# Reading the interface between a minibinder and a thiol-specific antioxidant protein

The target is an alkyl hydroperoxide reductase subunit C/thiol-specific antioxidant domain-containing protein from Cytophagales, possibly a single domain of it.

Target sequence: MPTRLLSSIFLLATIFFAQASTPPPARVRVTFFLSTECPISQQYLPQIRKLHREFSGRGVDFRAYFPLRTDNARMLTRFRRDYPLPFPTLPDTEHRQVRWFRATIIPEVVVQDQTGTVVYQGAIDDWYVDLGKHRPEPTQPYLRNALMALLDGRPVAIPKTEAVGCFIE

Starting sequence of the 81-residue minibinder: QDEAERERVEAKIRRYAKEYGAKVSLKDLDSGFTEEQFDRAFRKIVREIRREGYPRFKGFPGLTAAQLLVVFQLARRYLAQ

This is the structural model for those sequences.
Amino acid sequence: MPTRLLSSIFLLATIFFAQASTPPPARVRVTFFLSTECPISQQYLPQIRKLHREFSGRGVDFRAYFPLRTDNARMLTRFRRDYPLPFPTLPDTEHRQVRWFRATIIPEVVVQDQTGTVVYQGAIDDWYVDLGKHRPEPTQPYLRNALMALLDGRPVAIPKTEAVGCFIE
Amino acid sequence: QDEAERERVEAKIRRYAKEYGAKVSLKDLDSGFTEEQFDRAFRKIVREIRREGYPRFKGFPGLTAAQLLVVFQLARRYLAQ
């Protein structure tokens, strides 16, 4: 009597149900729209690295899309050598992600909660007032505040801001 | 004095934009751009695009993002000639 065979089948089915009923924890997702060809985008790279260092171990995944036609895979390979980012950087030259999120500016950031709902979209912070002017230091860390709110289980107080930068064409 | 230099730089930008077929916006371009700053930035950015395929926008502490973007747009079109 193959009692051990039935136990093995039941155990396998139990393991599959446990894996299906306890999926990996859903994560907060930060998506940047960046470019090698935008001065404001390049100038934000240190702050982006700082935010990644602060949040990546706290259930927050980061990625960046590069939607300009000239930011192809070969260009990004070269750019990563000089300006490494510790998370995936991907071309979006067909504008699939741009259209999905309705992104219009570089740099622009989108934050999705654990359900995939967009809860913040706009500027990283208020460092730039317009293309000709920036503050000495930002006074409103919009992205950081949104991430802190999500991790604390609070609503995002400012869910939308206007980004300053280069138009996505 | 400063007004005359600003006008010379803006005239140079308009001339290059016409010659290279570049689309540039002057409405966000603040004053304070000297001809020496423009010429130095243009040469350096042209060299960087030739070498790396993209510009490095650091090393220009006196230039705004609008000024750097205009220089880049002109340099990119200049190189496409």
């Amino acid at each position: 009597m193959p009692t051990r065979l039935l136990s093995s089948i039941f155990l396998l089915a139990t393991i599959f149900f446990a894996q299906a009923s306890t999926p990996p924890p859903a994560r907060v997702r930060v998506t940047f729209f960046l470019s090698t060809e935008c001065p404001i985008s390049q100038q934000y790279l240190p702050q982006i690295r700082k935010l990644h260092r602060e949040f990546s171990g706290r259930g927050v995944d980061f990625r960046a899309y590069f939607p300009l036609r000239t930011d192809n895979a070969r260009m990004l390979t070269r750019f990563r050598r000089d300006y490494p980012l510790p998370f995936p950087t991907l071309p979006d030259t067909e504008h699939r992600q741009v259209r999905w999120f309705r992104a219009t500016i570089i740099p622009e950031v989108v934050v999705q909660d654990q359900t995939g709902t967009v809860v913040y979209q706009g500027a990283i912070d208020d460092w730039y007032v317009d293309l000709g002017k920036h503050r000495p230091e930002p006074t409103q860390p919009y992205l950081r505040n949104a991430l802190m709110a999500l991790l604390d289980g609070r609503p995002v107080a400012i869910p939308k801001t206007e980004a300053v930068g280069c138009f996505i064409e | 004095q400063d007004e005359a230099e600003r006008e010379r730089v803006e005239a140079k930008i308009r001339r290059y934009a016409k010659e290279y077929g570049a689309k540039v916006s002057l409405k966000d371009l603040d004053s304070g751009f000297t001809e020496e700053q423009f010429d130095r930035a243009f040469r350096k950015i042209v060299r960087e695009i030739r070498r790396e395929g993209y510009p490095r926008f650091k090393g220009f502490p006196g230039l705004t993002a609008a000024q750097l973007l205009v220089v880049f747009q002109l340099a990119r079109r200049y190189l496409a000639q």

The site spans three stretches of the target, Thr36 to Gln42, Met75 to Tyr83 and Tyr128 to Gly132, along with Cys166. The binder meets it mainly through helix 3 and the preceding loop, here called the central loop. All structures and binding outcomes below are predictions, with no laboratory measurements to back them. Each mutant is made from, and compared with, the best design so far, called the parent sequence.

## The central loop and the surface around target Glu37

The first mutant is Asp30Lys/Lys58Arg/Arg76Met. In the starting binder, the loop residues Asp30 and Lys58 only graze target Gly132 and Tyr83, respectively, while Arg76 on helix 3 forms a salt bridge with target Glu37.

This is a far poorer predicted binder, and it cannot be placed reliably on the target. Uncharged methionine cannot keep the salt bridge, which is a plausible cause, although the two loop mutations may contribute.

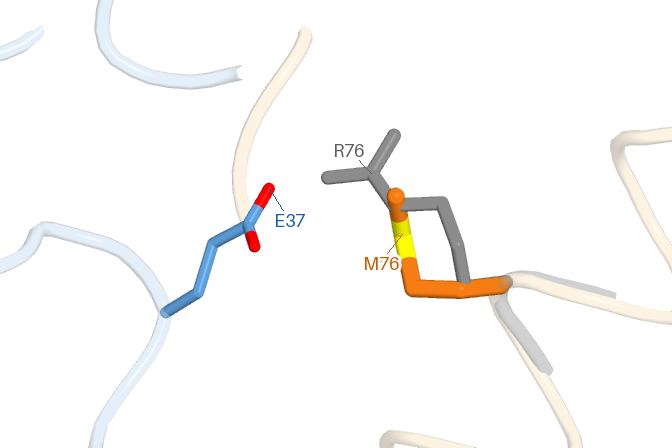
Arg76Met near target Glu37, overlaid on the parent's pose, with the old side chain in gray, the new one in orange and the target in blue. Each close-up shows one of several predicted models, with close polar atoms joined by dashes; the description keeps to bonds found in a majority of the models.

Phe57Gln/Leu69Trp changes two binder residues that meet target Pro39. Phe57, in the central loop, also lies against target Glu37, Cys38 and Gln42, with a backbone hydrogen bond to Gln42. Leu69, on helix 3, also reaches target Cys166.

The pair is predicted to weaken binding severely, leaving no dependable arrangement of the complex. Glutamine probably covers this surface less well than a flat, nonpolar ring, and tryptophan may be too large for the leucine's space. Either could be responsible.

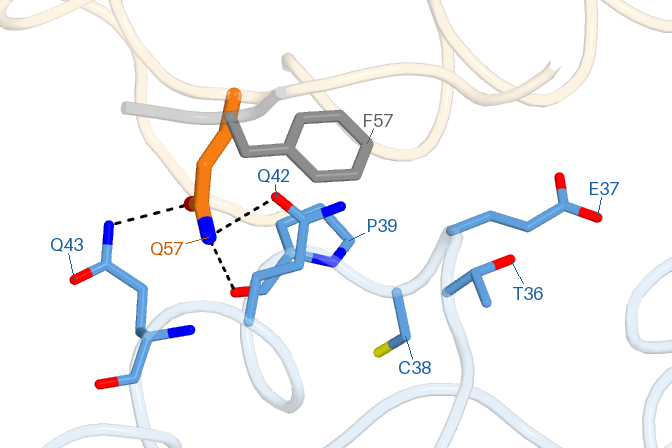
Phe57Gln beside target Glu37, Cys38, Pro39 and Gln42.

Tyr54Thr/Pro55Ile/Arg56Asp rewrites consecutive residues of the central loop. Tyr54 rests among target Thr36, Met75, Arg78, Phe79 and Tyr83 and hydrogen-bonds to Asp82. The backbone of Pro55 hydrogen-bonds to target Gln42, and Arg56 forms a salt bridge with target Asp82.

The mutant is expected to be a much weaker binder, and its position is uncertain. Several effects may add up: threonine lacks tyrosine's reach, removing proline can loosen a loop, and aspartate brings a negative charge toward that of target Asp82.

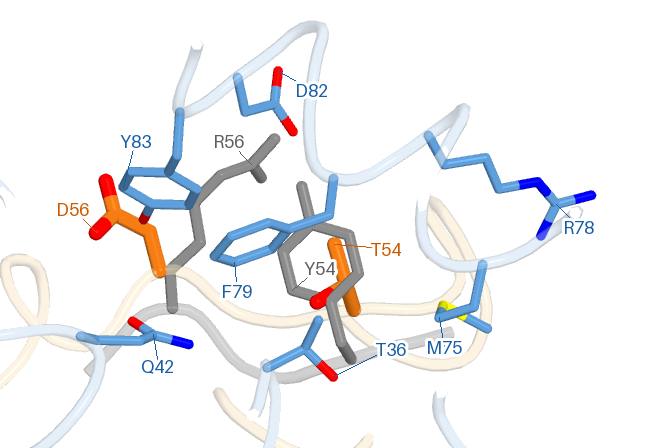
Tyr54Thr and Arg56Asp overlaid on the parent's pose, with target Met75, Arg78, Phe79, Asp82 and Tyr83.

Phe57Met/Ala66Trp replaces the ring over target Pro39 together with a helix 3 alanine that touches target Leu131 and shares a backbone-to-backbone hydrogen bond with it.

These mutations are predicted to destabilize the complex greatly, and no trustworthy binding mode emerges. Methionine is hydrophobic but lacks the ring's rigid shape. Hydrogen-bonded backbones also sit close together, which may leave little room for tryptophan at position 66.

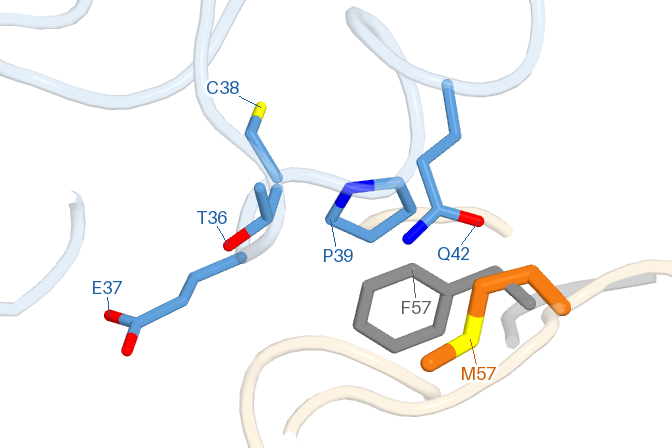
Phe57Met overlaid on the parent's pose, near target Glu37, Cys38, Pro39 and Gln42.

## The flanks at target Leu131 and Asp82

Asp28His is a single mutation in an earlier binder loop, where the aspartate leans against target Leu131.

The mutant is a better predicted binder and becomes the parent sequence. His28 touches target Asp130 and Gly132 as well as Leu131, and elsewhere binder Lys58 settles against target Tyr83. The gain may come from the ring's broader contact, from removing a negative charge near target Asp130, or from both.

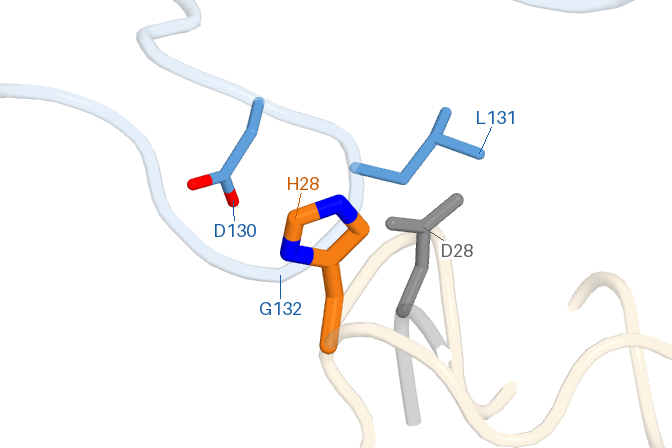
Asp28His beside target Asp130, Leu131 and Gly132.

Next comes Arg56Leu in the central loop. In the new parent sequence, this arginine forms a salt bridge with target Asp82 and lies against Tyr83.

This mutation alone is predicted to weaken binding sharply, with no reliable placement of the binder. Leucine is shorter, branched and uncharged, so the position appears to need reach, positive charge or both.

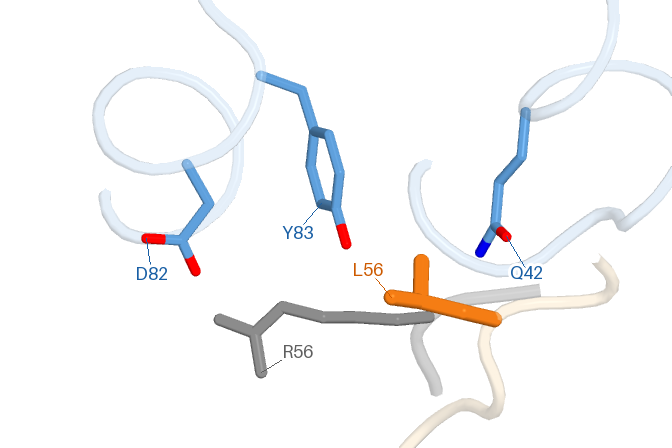
Arg56Leu with target Gln42, Asp82 and Tyr83.

Glu10Arg reverses a charge on binder helix 1, where the glutamate makes no lasting contact with the target.

Predicted binding is essentially unchanged, and the mutation is not kept. Arg10 makes no lasting contact either, so the charge at this position probably matters little to the interface.

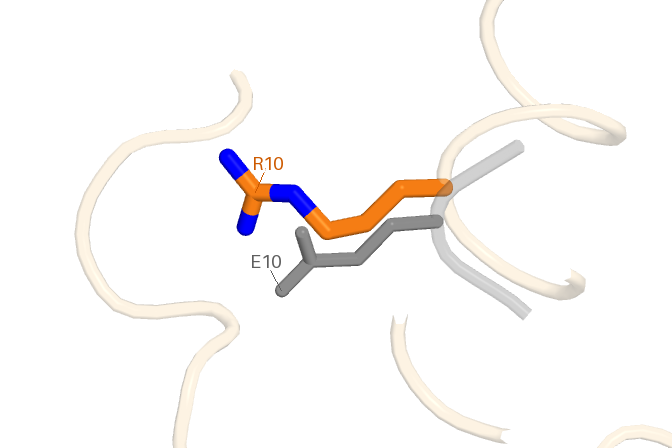
Glu10Arg, with no target residue near enough to be drawn.

Tyr54Asn/Arg56Tyr takes the ring from its seat among target Thr36, Met75, Arg78, Phe79 and Tyr83, and puts another in place of the arginine paired with target Asp82.

The result is a much poorer predicted binder whose contacts cannot be assigned with confidence. Both original polar links to target Asp82 depend on the replaced side chains, and a tyrosine farther along the loop apparently does not compensate.

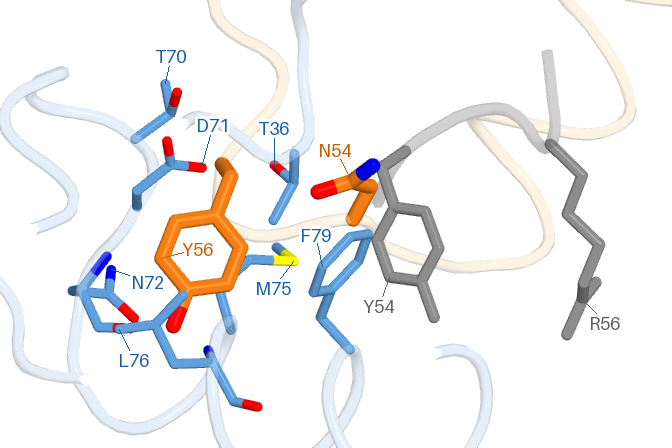
Tyr54Asn/Arg56Tyr overlaid on the parent's pose, with target residues including Thr36, Met75 and Phe79.

Lys44Ala/Glu52Asn/Gln73Arg alters the binder's helices. Neither Lys44 on helix 2 nor Gln73 on helix 3 touches the target consistently. Glu52, on helix 2, makes a backbone hydrogen bond to target Arg78, and its negative charge sits close to target Asp82.

The combination is predicted to stabilize the complex, and all three mutations enter the parent sequence. Asn52 keeps the backbone bond, positions 44 and 73 stay out of steady contact, and binder Ala65 gains contact with target Pro39. Relief of repulsion from Asp82 is an attractive explanation, but Glu52Asn is not tested alone.

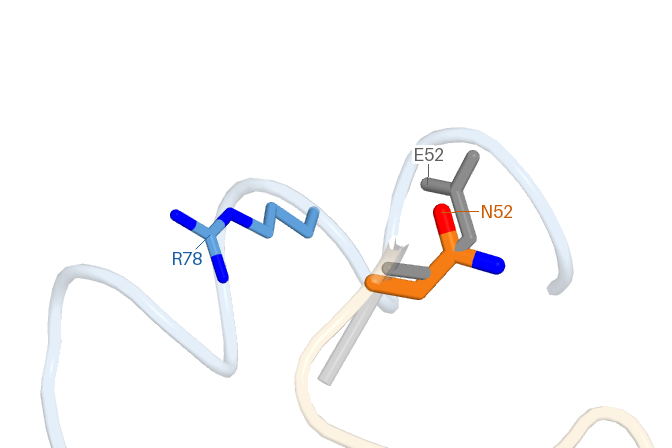
Glu52Asn next to target Arg78.

## Where the central loop and helix 3 meet the target

Tyr54Thr/Ala66Glu involves both flanks of the site. Binder Tyr54 now contacts target Thr36, Met75, Arg78 and Phe79 and hydrogen-bonds to Asp82, while Ala66 pairs backbones with target Leu131.

A far weaker binder is expected, with no well-defined pose. Threonine probably leaves much of the tyrosine's space empty, and glutamate adds bulk and charge beside a nonpolar leucine. Their separate costs are unknown.

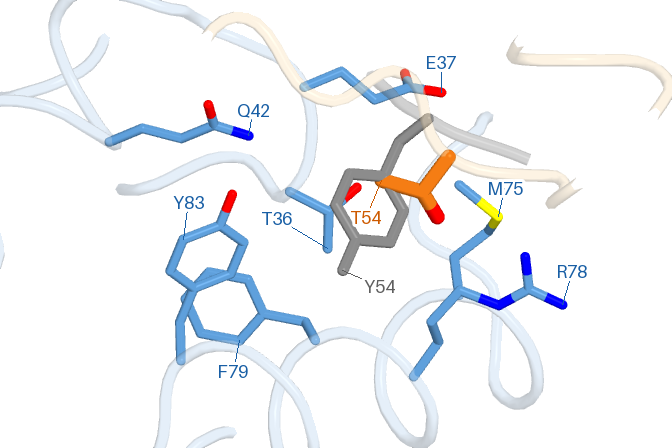
Tyr54Thr with target Thr36, Met75, Arg78 and Phe79.

Gly53Leu/Phe57His/Ala66Phe enlarges two small residues and exchanges a ring. Gly53, in the central loop, only brushes target Glu37, Met75 and Arg78. Phe57 covers target Glu37 to Pro39 and Gln42, and Ala66 adjoins target Leu131.

Together they are predicted to destabilize the complex severely, leaving the binder's location unresolved. Histidine is aromatic but more polar than phenylalanine. The other mutations could crowd the interface, and leucine may not tolerate a backbone bend that glycine allows.

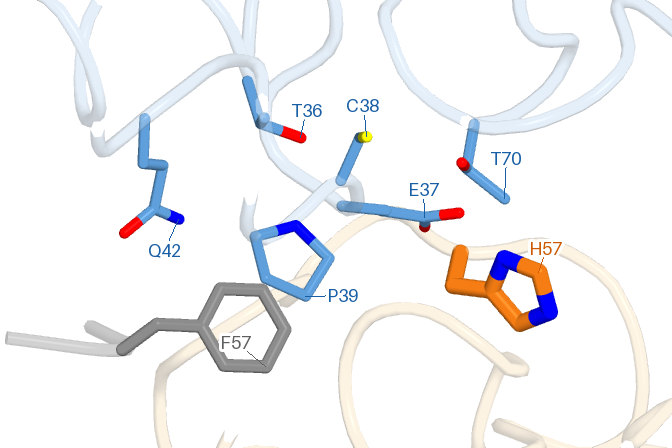
Phe57His overlaid on the parent's pose, beside target Glu37, Cys38, Pro39 and Gln42.

Arg56Lys exchanges one positive side chain for another. In the current parent sequence, Arg56 touches target Asp82 and Tyr83 without a steady salt bridge.

Predicted binding stays about level, so the arginine remains. Lys56 forms a salt bridge with target Asp82 but gives up Tyr83, while binder Pro55 gains contact with target Glu37. Set beside Arg56Leu, this suggests that a long, positive side chain matters more than the exact contact it makes.

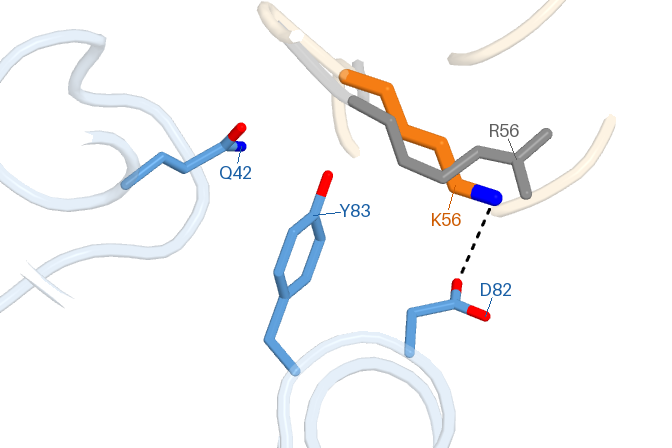
Arg56Lys with target Gln42, Asp82 and Tyr83.

Ala44Arg/Ile45Ala/Phe72Arg changes two helix 2 residues with no persistent target contact, plus a helix 3 ring that rests on target Glu37.

This mutant is a poorer predicted binder and is set aside. Arg72 still touches Glu37 but forms no salt bridge, and binder Ala65 loses contact with target Pro39. Neighboring opposite charges do not necessarily pair. Losing the ring may be costly, or trimming Ile45 may disturb the binder's own packing.

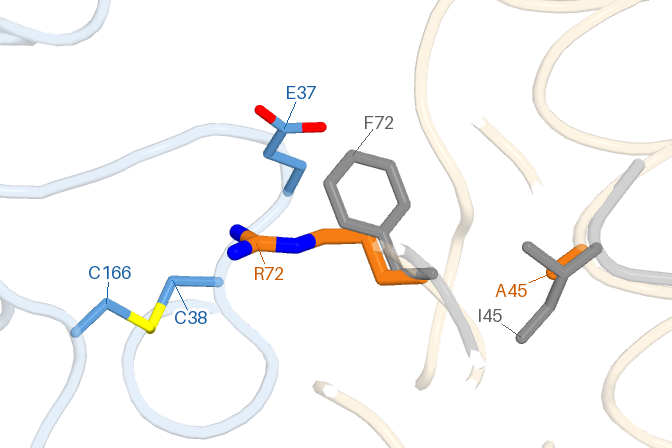
Phe72Arg and Ile45Ala, with target Glu37, Cys38 and Cys166.

Leu69His/Phe72Ile modifies adjacent turns of helix 3. Leu69 sits against target Pro39, Leu131 and Cys166, and Phe72 against target Glu37.

The mutations are predicted to weaken binding drastically, and no credible docking remains. Polar histidine probably suits the leucine's nonpolar surroundings badly, while isoleucine has less reach than phenylalanine.

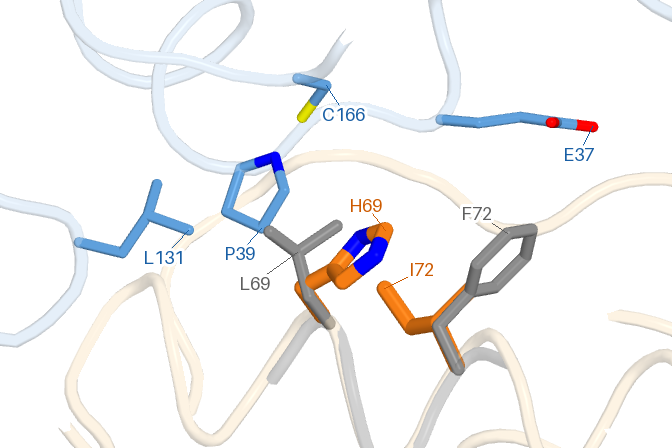
Leu69His/Phe72Ile overlaid on the parent's pose, with target Glu37, Pro39, Leu131 and Cys166.

## The loop facing target Asp130

His28Leu/Gly59Leu puts leucine into two binder loops. His28 currently touches target Asp130 and Leu131, whereas Gly59 has no regular partner on the target.

The pair is predicted to strengthen binding, and both mutations are carried forward. Leu28 touches only Asp130, and Leu59 finds no steady partner, so the contacts do not explain the gain. Replacing glycine might restrain the central loop, but that is conjecture.

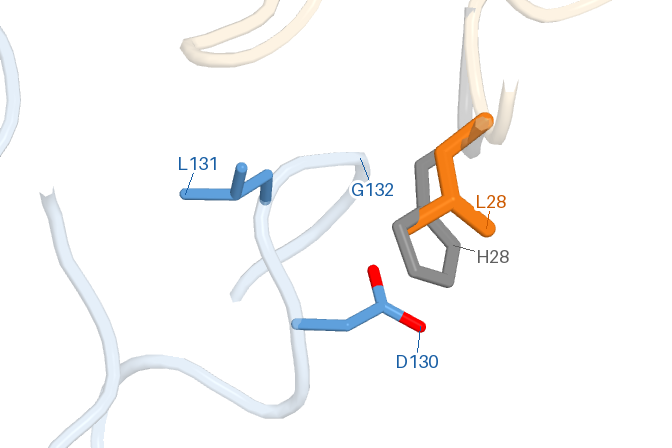
His28Leu beside target Asp130, Leu131 and Gly132.

Leu28His/Gln37Glu/Arg77Gly restores histidine where leucine touches target Asp130. It also changes Gln37 on binder helix 2 and Arg77 on helix 3, neither of which regularly meets the target.

The mutant is expected to bind about as well as the parent sequence, which is retained. His28 regains target Leu131, while binder Ala65 loses target Pro39. Either residue seems acceptable at position 28, though the accompanying mutations could mask a difference.

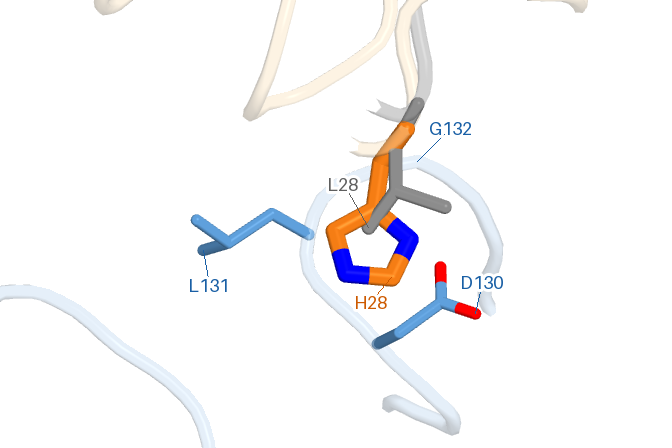
Leu28His beside target Asp130, Leu131 and Gly132.

## The interface as a whole

The best design overall carries Asp28Leu/Lys44Ala/Glu52Asn/Gly59Leu/Gln73Arg. It is a far better predicted binder than the starting design, and its interface is modelled with confidence.

Final sequence: QDEAERERVEAKIRRYAKEYGAKVSLKLLDSGFTEEQFDRAFRAIVREIRRNGYPRFKLFPGLTAAQLLVVFRLARRYLAQ

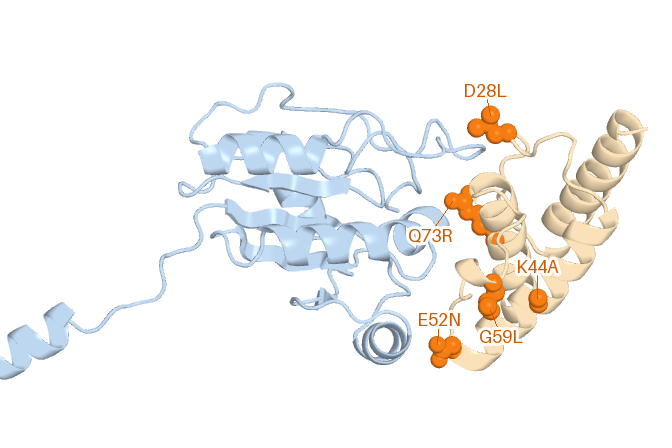
The whole final complex, with the target in pale blue, the binder in pale orange and side chains that differ from the start as orange spheres.

The predictions favor a central loop with tyrosine at 54, set against target Met75, Arg78 and Phe79 and hydrogen-bonded to Asp82, and phenylalanine at 57 over target Pro39. The backbones of binder Pro55 and Phe57 hold target Gln42. Position 56 does best with a long, positive side chain, either arginine or lysine.

On helix 3, they favor small residues at 65 and 66, whose backbones bond to target Leu131, and leucines at 68 and 69 against target Pro39. Phenylalanine at 72 and arginine at 76 complete the contact with target Glu37. Among these loop and helix positions, only 56 is tested singly, so the other preferences rest on combined mutations or modelled contacts alone.

The predicted gains come from the rim and from positions outside direct contact, in designs with uncharged residues at 28 and later 52. The predictions argue against acidic side chains near target Asp82 or Asp130, smaller or more polar replacements for the central loop's rings, bulk at 66, and an oversized or polar residue at 69.